# Edits to a nanobody against a bifunctional (p)ppGpp synthetase/hydrolase

The target is the bifunctional (p)ppGpp synthetase/guanosine-3',5'-bis(diphosphate) 3'-pyrophosphohydrolase of Betaproteobacteria, possibly a single domain of it.

Target sequence: MRERQSERLITADWGRPRDEVFPVDVVVESMDRQGLLRDISEVFSREKINVTAVNTLSKNLQARMAFTLEVHGLDELKRTLALVRDVPGVLSASRR

Starting nanobody, numbered sequentially along the chain: EVQLVESGGGLVQAGGSLRLSCVASGISLSKYFTAWYRQPPGNERDWVATILADATDYADSVKGRFTVSRDNAKNTLYLQMNSLEPEDTATYYCWDQRKEIWGQGTLVTVSS

Co-folded model of the target and the binder:
């Protein structure tokens, strides 16, 4: 609980590059409509999330797509998923 | 730095075909979101097609006639345009939304 005097905070991230990312799979469920992929992709682009893979899992009455995202941490992932859920026609978006 | 250079535009008669190219440098297209847009004379820029990784999506007005694809070895995005109509006349732009950059555009004119 106590704050310690610490200059080593600078050294705390010395072994971790600030641009380090790791892959996370997410699944997006939505109505099947034209421009759906574009609208979801705009969220990723605005949030500066790289997408390395996209797989269509089903296309019947609903589109189900799996995306492999490169994220810096859980906060970025949570924010990104919340924005994807706001895309018109998206029913759900979650980590796989 | 990232550059996108479109080419392949020209004059073509209605019903014809044309293939546009977009060569990227400074960014790999194989894993990133890219798109084709077009701007008809005197109008706003309209979305045409998107490719993200291996997935594609098209505007209703071009679906079935246009095909977006990518050649990873050449770092080049393509737009194959078949059954062209005069309404397809526009300057076509390659766009990378991740880097928010546009190419210079290539003009397609479809005559009757």
């Amino acid at each position: 609980m106590r704050e310690r005097q610490s200059e080593r905070l600078i050294t705390a991230d010395w072994g971790r590059p600030r641009d380090e990312v790791f892959p996370v799979d997410v699944v997006v469920e939505s109505m099947d409509r034209q421009g759906l992929l574009r609208d979801i992709s705009e969220v990723f682009s605005r949030e500066k999330i790289n997408v390395t893979a996209v797989n269509t899992l089903s296309k019947n009455l609903q589109a189900r797509m799996a995306f492999t995202l490169e994220v810096h941490g859980l906060d970025e992932l949570k924010r990104t998923l919340a924005l994807v859920r706001d895309v018109p026609g998206v029913l759900s978006a979650s980590r796989r | 730095e990232v550059q996108l250079v479109e080419s392949g535009g020209g004059l073509v008669q209605a019903g014809g075909s044309l293939r546009l190219s977009c060569v990227a440098s400074g960014i790999s297209l194989s894993k990133y979101f890219t798109a084709w847009y077009r701007q008809p004379p005197g109008n706003e820029r309209d979305w045409v097609a998107t490719i993200l990784a291996d997935a594609t999506d098209y505007a209703d007005s071009v679906k079935g006639r246009f095909t977006v694809s990518r050649d990873n070895a050449k770092n080049t995005l393509y737009l194959q345009m078949n059954s062209l109509e005069p309404e397809d006349t526009a300057t076509y732009y390659c766009w990378d939304q991740r880097k928010e950059i546009w190419g210079q555009g290539t003009l397609v004119t479809v005559s009757s």

All structures and outcomes here are predicted by a model, not measured, and real binding may differ.

## CDR2 and its neighbors

The first trial changes the binder's L to I at position 52 and A to I at position 55, and is computed to be unfavorable relative to the starting design. Originally, L52 rests against the target's V51 and V54, and A55 against V54. The variant cannot be placed with confidence. Both edits stay hydrophobic but introduce branching next to the backbone, so shape may be the difficulty.

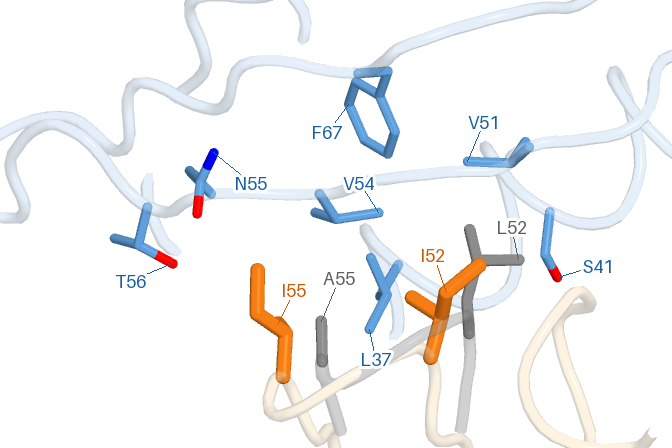
L to I at 52 and A to I at 55 near the target's V51 and V54, with old side chains gray, new ones orange and target residues blue. In every panel, a dashed line is a polar contact in that particular model; the text goes by what most predictions agree on, which may be fewer bonds.

In trial 2, K to G at position 31 of CDR1 is computed to be neutral and is not kept. K31 only grazes the target's V51, and glycine is similarly marginal beside N50 and V51, so the lysine appears to contribute little here.

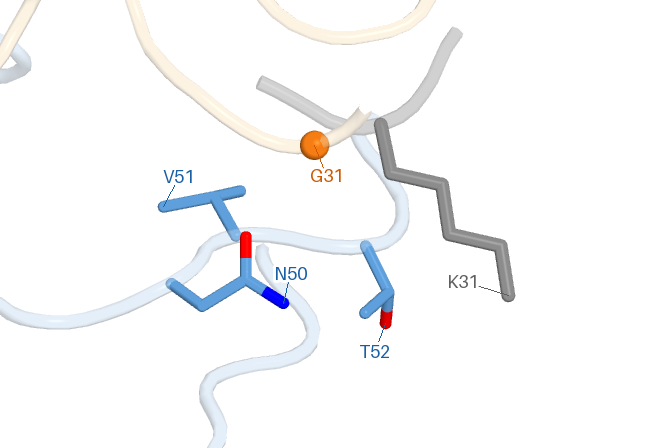
K to G at 31, beside the target's N50, V51 and T52.

Trial 3 pairs L to F at position 52 with T to V at position 56, and the computed effect is unfavorable. L52 lies on the target's V51 and V54, while T56 hardly reaches its L37. The variant has no reliable placement. A rigid ring may fit poorly where leucine sits, although the second edit could also be responsible.

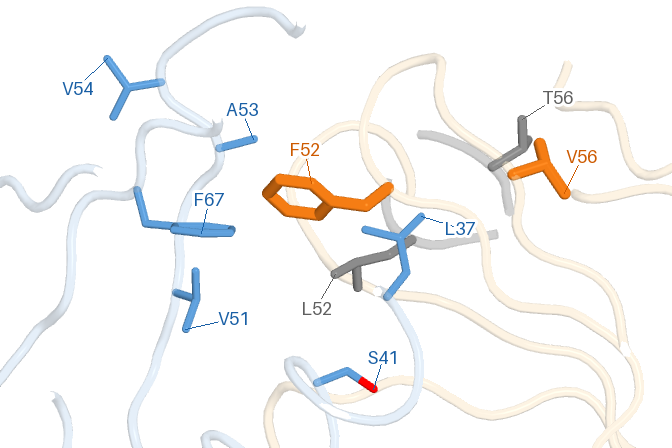
L to F at 52 and T to V at 56, near the target's L37, V51 and V54.

D to T at position 57 and Y to R at position 58, in trial 4, are computed to be strongly unfavorable. The binder's D57 hydrogen-bonds to the backbone of the target's G35, L36 and L37, where a loop enters a helix, whereas Y58 merely brushes Q34. A carboxylate suits the exposed backbone NH groups at the start of a helix. Its removal is the likelier reason that no dependable pose emerges.

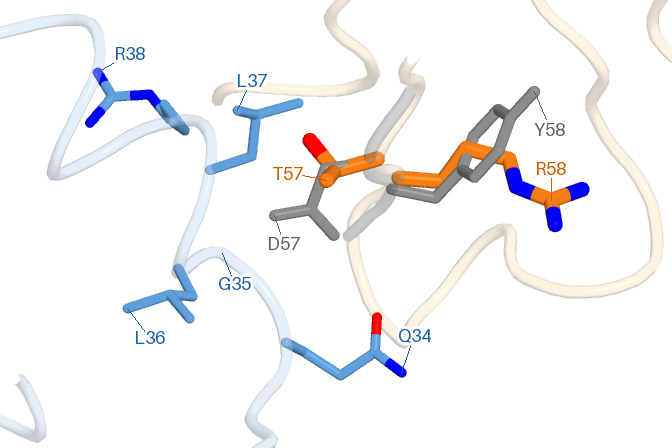
D to T at 57 and Y to R at 58, laid onto the earlier pose beside the target's Q34 to R38.

For trial 5, Y to Q at position 58 with R to H at position 98 is computed to be unfavorable. Y58 has only glancing contact with the target's Q34, as does R98 with S45. Such faint contacts do not explain why the predicted complex becomes uncertain.

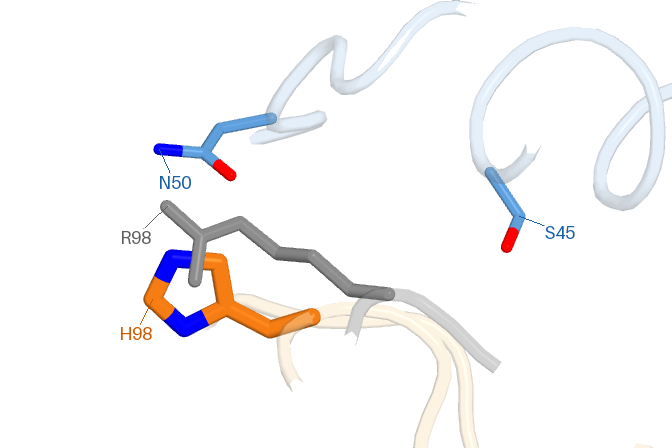
R to H at 98, near the target's S45 and N50.

Trial 6 makes one edit, T to A at position 50, which is computed to be unfavorable. T50 sits against the target's helical R38, and with alanine the model finds no convincing pose. A lone methyl group may leave that space underfilled. The starting design is still the running best.

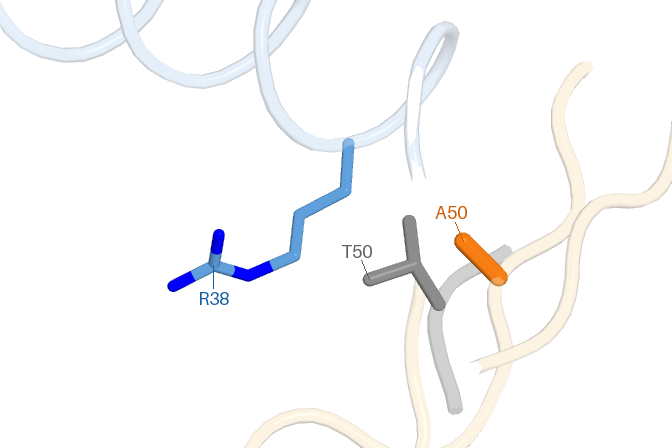
T to A at 50, next to the target's R38.

## Contacts along the target's helix and strand

In trial 7, F to S at position 33 and D to N at position 54 are together computed to be strongly favorable, and both enter the running best. The binder's F33 leans on the target's S41, whereas S33 forms a hydrogen bond with it. Binder position 54 has no lasting contact with either side chain. Elsewhere, D57 gains a hydrogen bond to the backbone of the target's R38. Replacing a bulky ring with a small polar group may let the binder settle closer to the helix, but the removal of a charge at 54 is not tested separately.

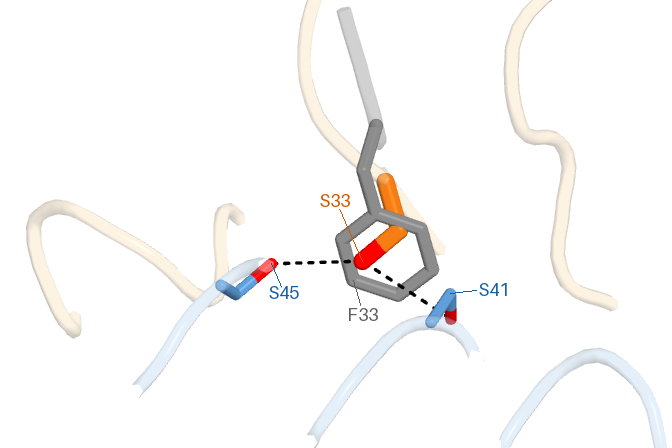
F to S at 33, facing the target's S41 and S45.

T to L at position 50, in trial 8, is computed to be strongly unfavorable against this new running best. Leucine reaches the target's L37 as well as R38, but the binder's L52 loses its contact with F67. The larger side chain may push the surfaces apart nearby. Together with the alanine result, this suggests a space suited to threonine's size.

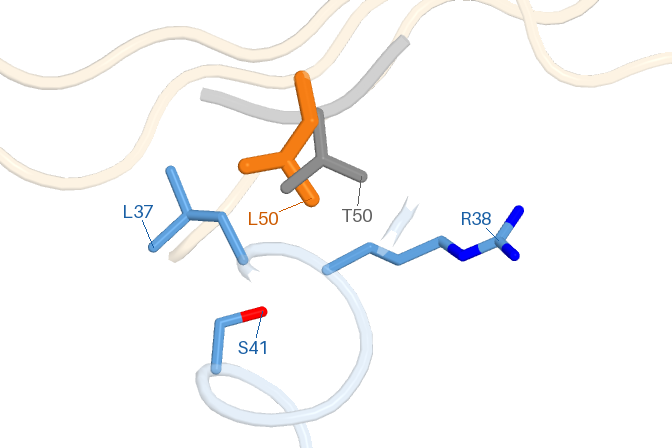
T to L at 50, among the target's L37, R38 and S41.

Trial 9 combines A to F at position 53 with R to K at position 98, and the pair is computed to be unfavorable. The binder's A53 touches the target's A53 and V54, while phenylalanine lies over V51 and T52 instead. K98 retains the arginine's hydrogen bond to the target's N50 but gives up its packing against K48. The binder's L52 again parts from F67. Either edit could account for the decline.

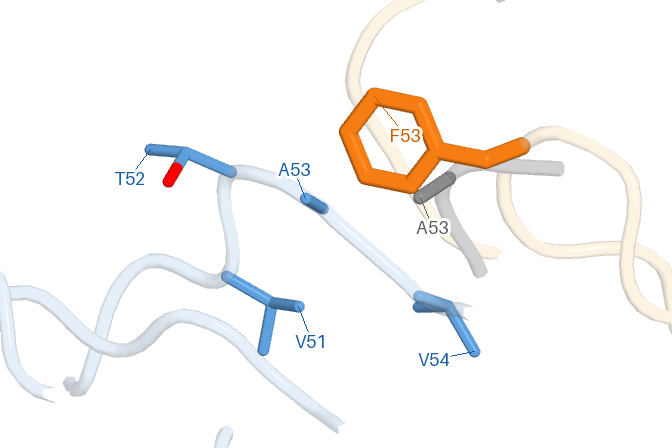
A to F at 53, along the target's V51 to V54.

A strongly unfavorable result is computed for trial 10, D to L at position 57 with R to D at position 98. Leucine cannot reproduce the hydrogen bonds from D57 to the target's backbone at G35 through R38, and aspartate is probably too short to stand in for R98 at K48 and N50. The variant's placement is uncertain, and the two effects cannot be separated.

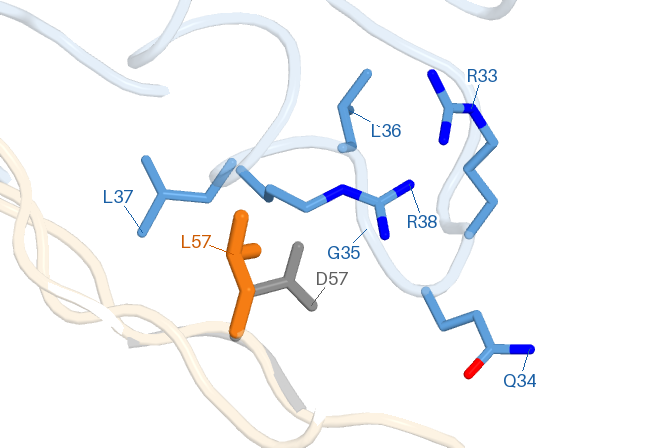
D to L at 57, laid onto the earlier pose beside the target's R33 to R38.

Trial 11 introduces L to E at position 52 and A to M at position 55, which are computed to be strongly unfavorable. In the running best, L52 nestles among the target's S41, V51, V54 and F67, and A55 meets L37 and V54. No trustworthy pose results. Burying a charge in this largely hydrophobic patch would be costly, and methionine may crowd the space that alanine fills.

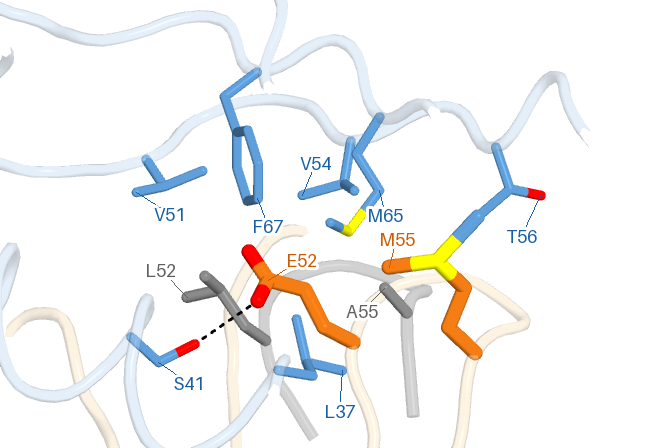
L to E at 52 and A to M at 55, near the target's L37, V51, V54 and F67.

Trial 12 returns to K to G at position 31. The edit is computed to be favorable and is carried forward. K31 now lies against the target's N50 and forms a backbone-to-backbone hydrogen bond with V51. Glycine gives up the packing but keeps the bond. Its flexibility may ease this backbone pairing, which is absent in trial 2, where the same edit is neutral. The value of an edit can thus depend on those made before it.

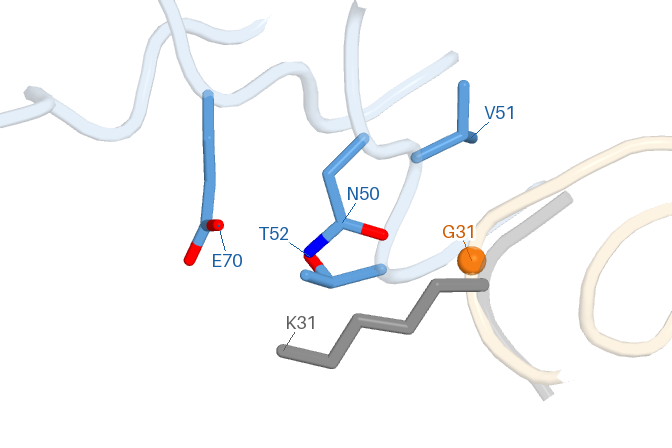
K to G at 31, with the target's N50, V51, T52 and E70.

With A to L at position 53 and Q to V at position 97, trial 13 is computed to be strongly favorable and becomes the running best. The binder's A53 at this stage touches only the target's A53, but leucine spreads along V51, T52, A53 and V54. V97 keeps the glutamine's contacts with the target's E42 and S45 and adds R46, while the binder's Y32 and R98 also come to rest on S45. Broader nonpolar packing on both strand and helix plausibly explains the gain, though neither edit can be credited alone.

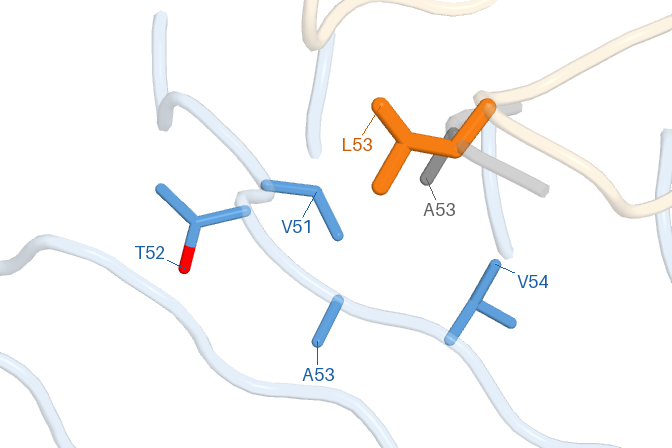
A to L at 53, beside the target's V51, T52, A53 and V54.

## The CDR loops and the rim of the interface

S to E at position 30, in trial 14, is computed to make no appreciable difference and is left out. Both side chains barely reach the target's N50, so the added charge probably points into solvent.

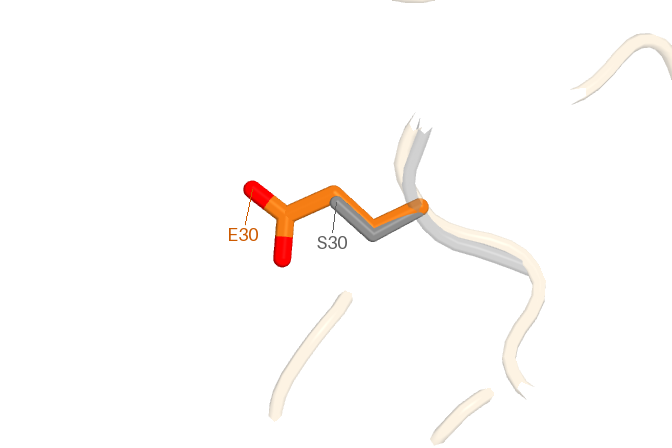
S to E at 30, with no target residue close enough to be drawn.

In trial 15, the computed effect of L to P at position 53 is strongly unfavorable. L53 covers the target's strand from V51 to V54, and the proline variant has no confident placement. Proline has less reach and restricts the backbone, which may distort CDR2.

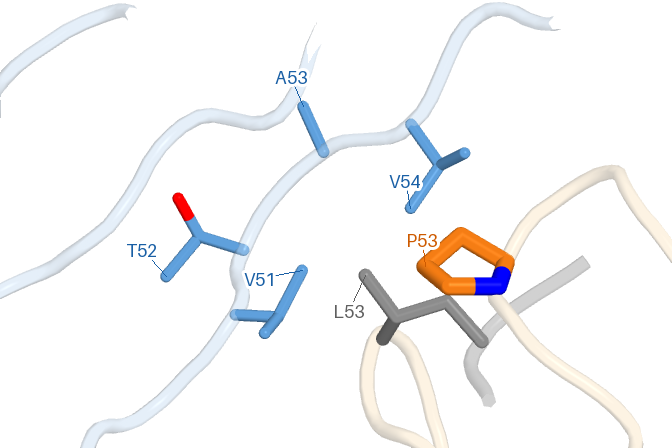
L to P at 53, near the target's V51 to V54.

Trial 16, D to I at position 57, is computed to be strongly unfavorable. The hydrogen bonds to the target's backbone at G35 through R38 disappear, isoleucine touches only L37, and the binder adopts a different pose. This single edit supports what trials 4 and 10 suggest: the aspartate helps fix the binder's orientation.

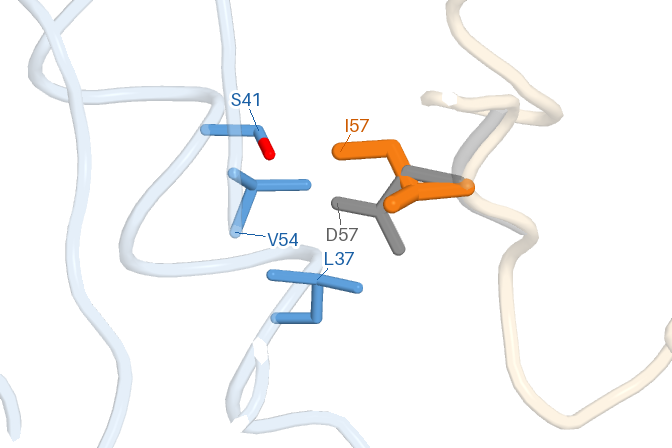
D to I at 57, with the old binder laid onto the new pose near the target's L37, S41 and V54.

L to V at position 53 is computed to be strongly unfavorable in trial 17. Where leucine spans the target's V51 to V54, valine yields no dependable pose. It is shorter and branches nearer the backbone, so hydrophobicity alone seems insufficient here.

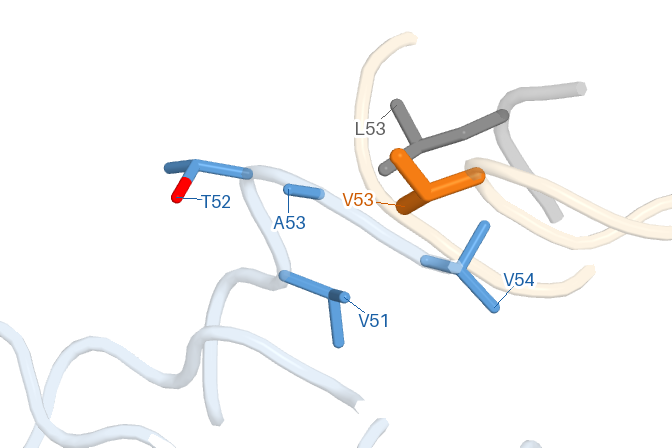
L to V at 53, laid onto the earlier pose beside the target's V51 to V54.

Trial 18 changes W to K at position 95, an edit computed to be neutral and not adopted. W95 scarcely touches the target's E42, and lysine brings a positive charge close to R46. Any repulsion appears to matter little at this peripheral position.

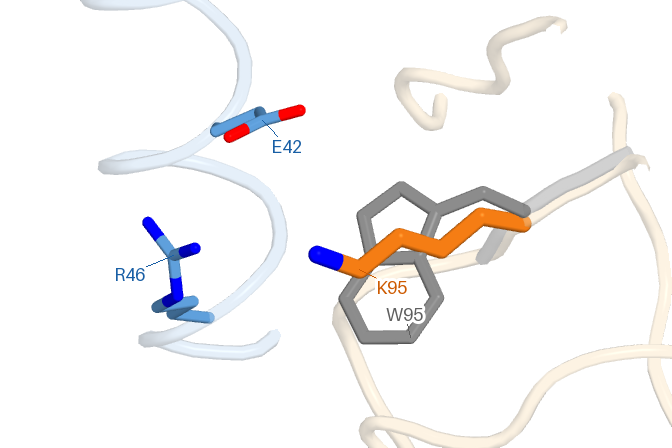
W to K at 95, near the target's E42 and R46.

## The interface as a whole

The best design is that of trial 13. It carries K to G at position 31, F to S at 33, A to L at 53, D to N at 54 and Q to V at 97. Together these edits are computed to be strongly favorable relative to the start, and the interface is predicted with confidence.

Final sequence: EVQLVESGGGLVQAGGSLRLSCVASGISLSGYSTAWYRQPPGNERDWVATILLNATDYADSVKGRFTVSRDNAKNTLYLQMNSLEPEDTATYYCWDVRKEIWGQGTLVTVSS

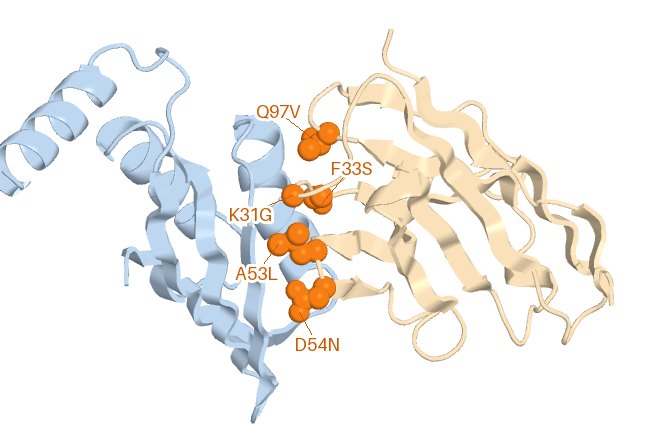
The final complex, with the target pale blue, the binder pale orange and the side chains that differ from the start as orange spheres.

Along the target's helix, the predictions favor aspartate at binder position 57 to bond with the backbone of G35 through R38, threonine at 50 against R38, and a small polar serine at 33 facing S41. V97 supplies compact packing on E42, S45 and R46, while Y32 and R98 cover S45 and K48. The framework's W47 and D60 meet the loop around Q34.

On the strand side, they favor leucines at binder positions 52 and 53, the first against the target's V51 and F67 and the second along V51 to V54. Alanine suits position 55 beside L37 and V54, and glycine suits 31 once its backbone pairs with V51. The preferences at 33, 52, 55, 97 and 98 rest on paired edits and are less certain.

The predictions argue against replacing D57, shrinking or enlarging T50, putting proline or valine at 53, and adding charge or bulk at 52 and 55. Positions 30 and 95 tolerate the charged residues tried but gain nothing from them.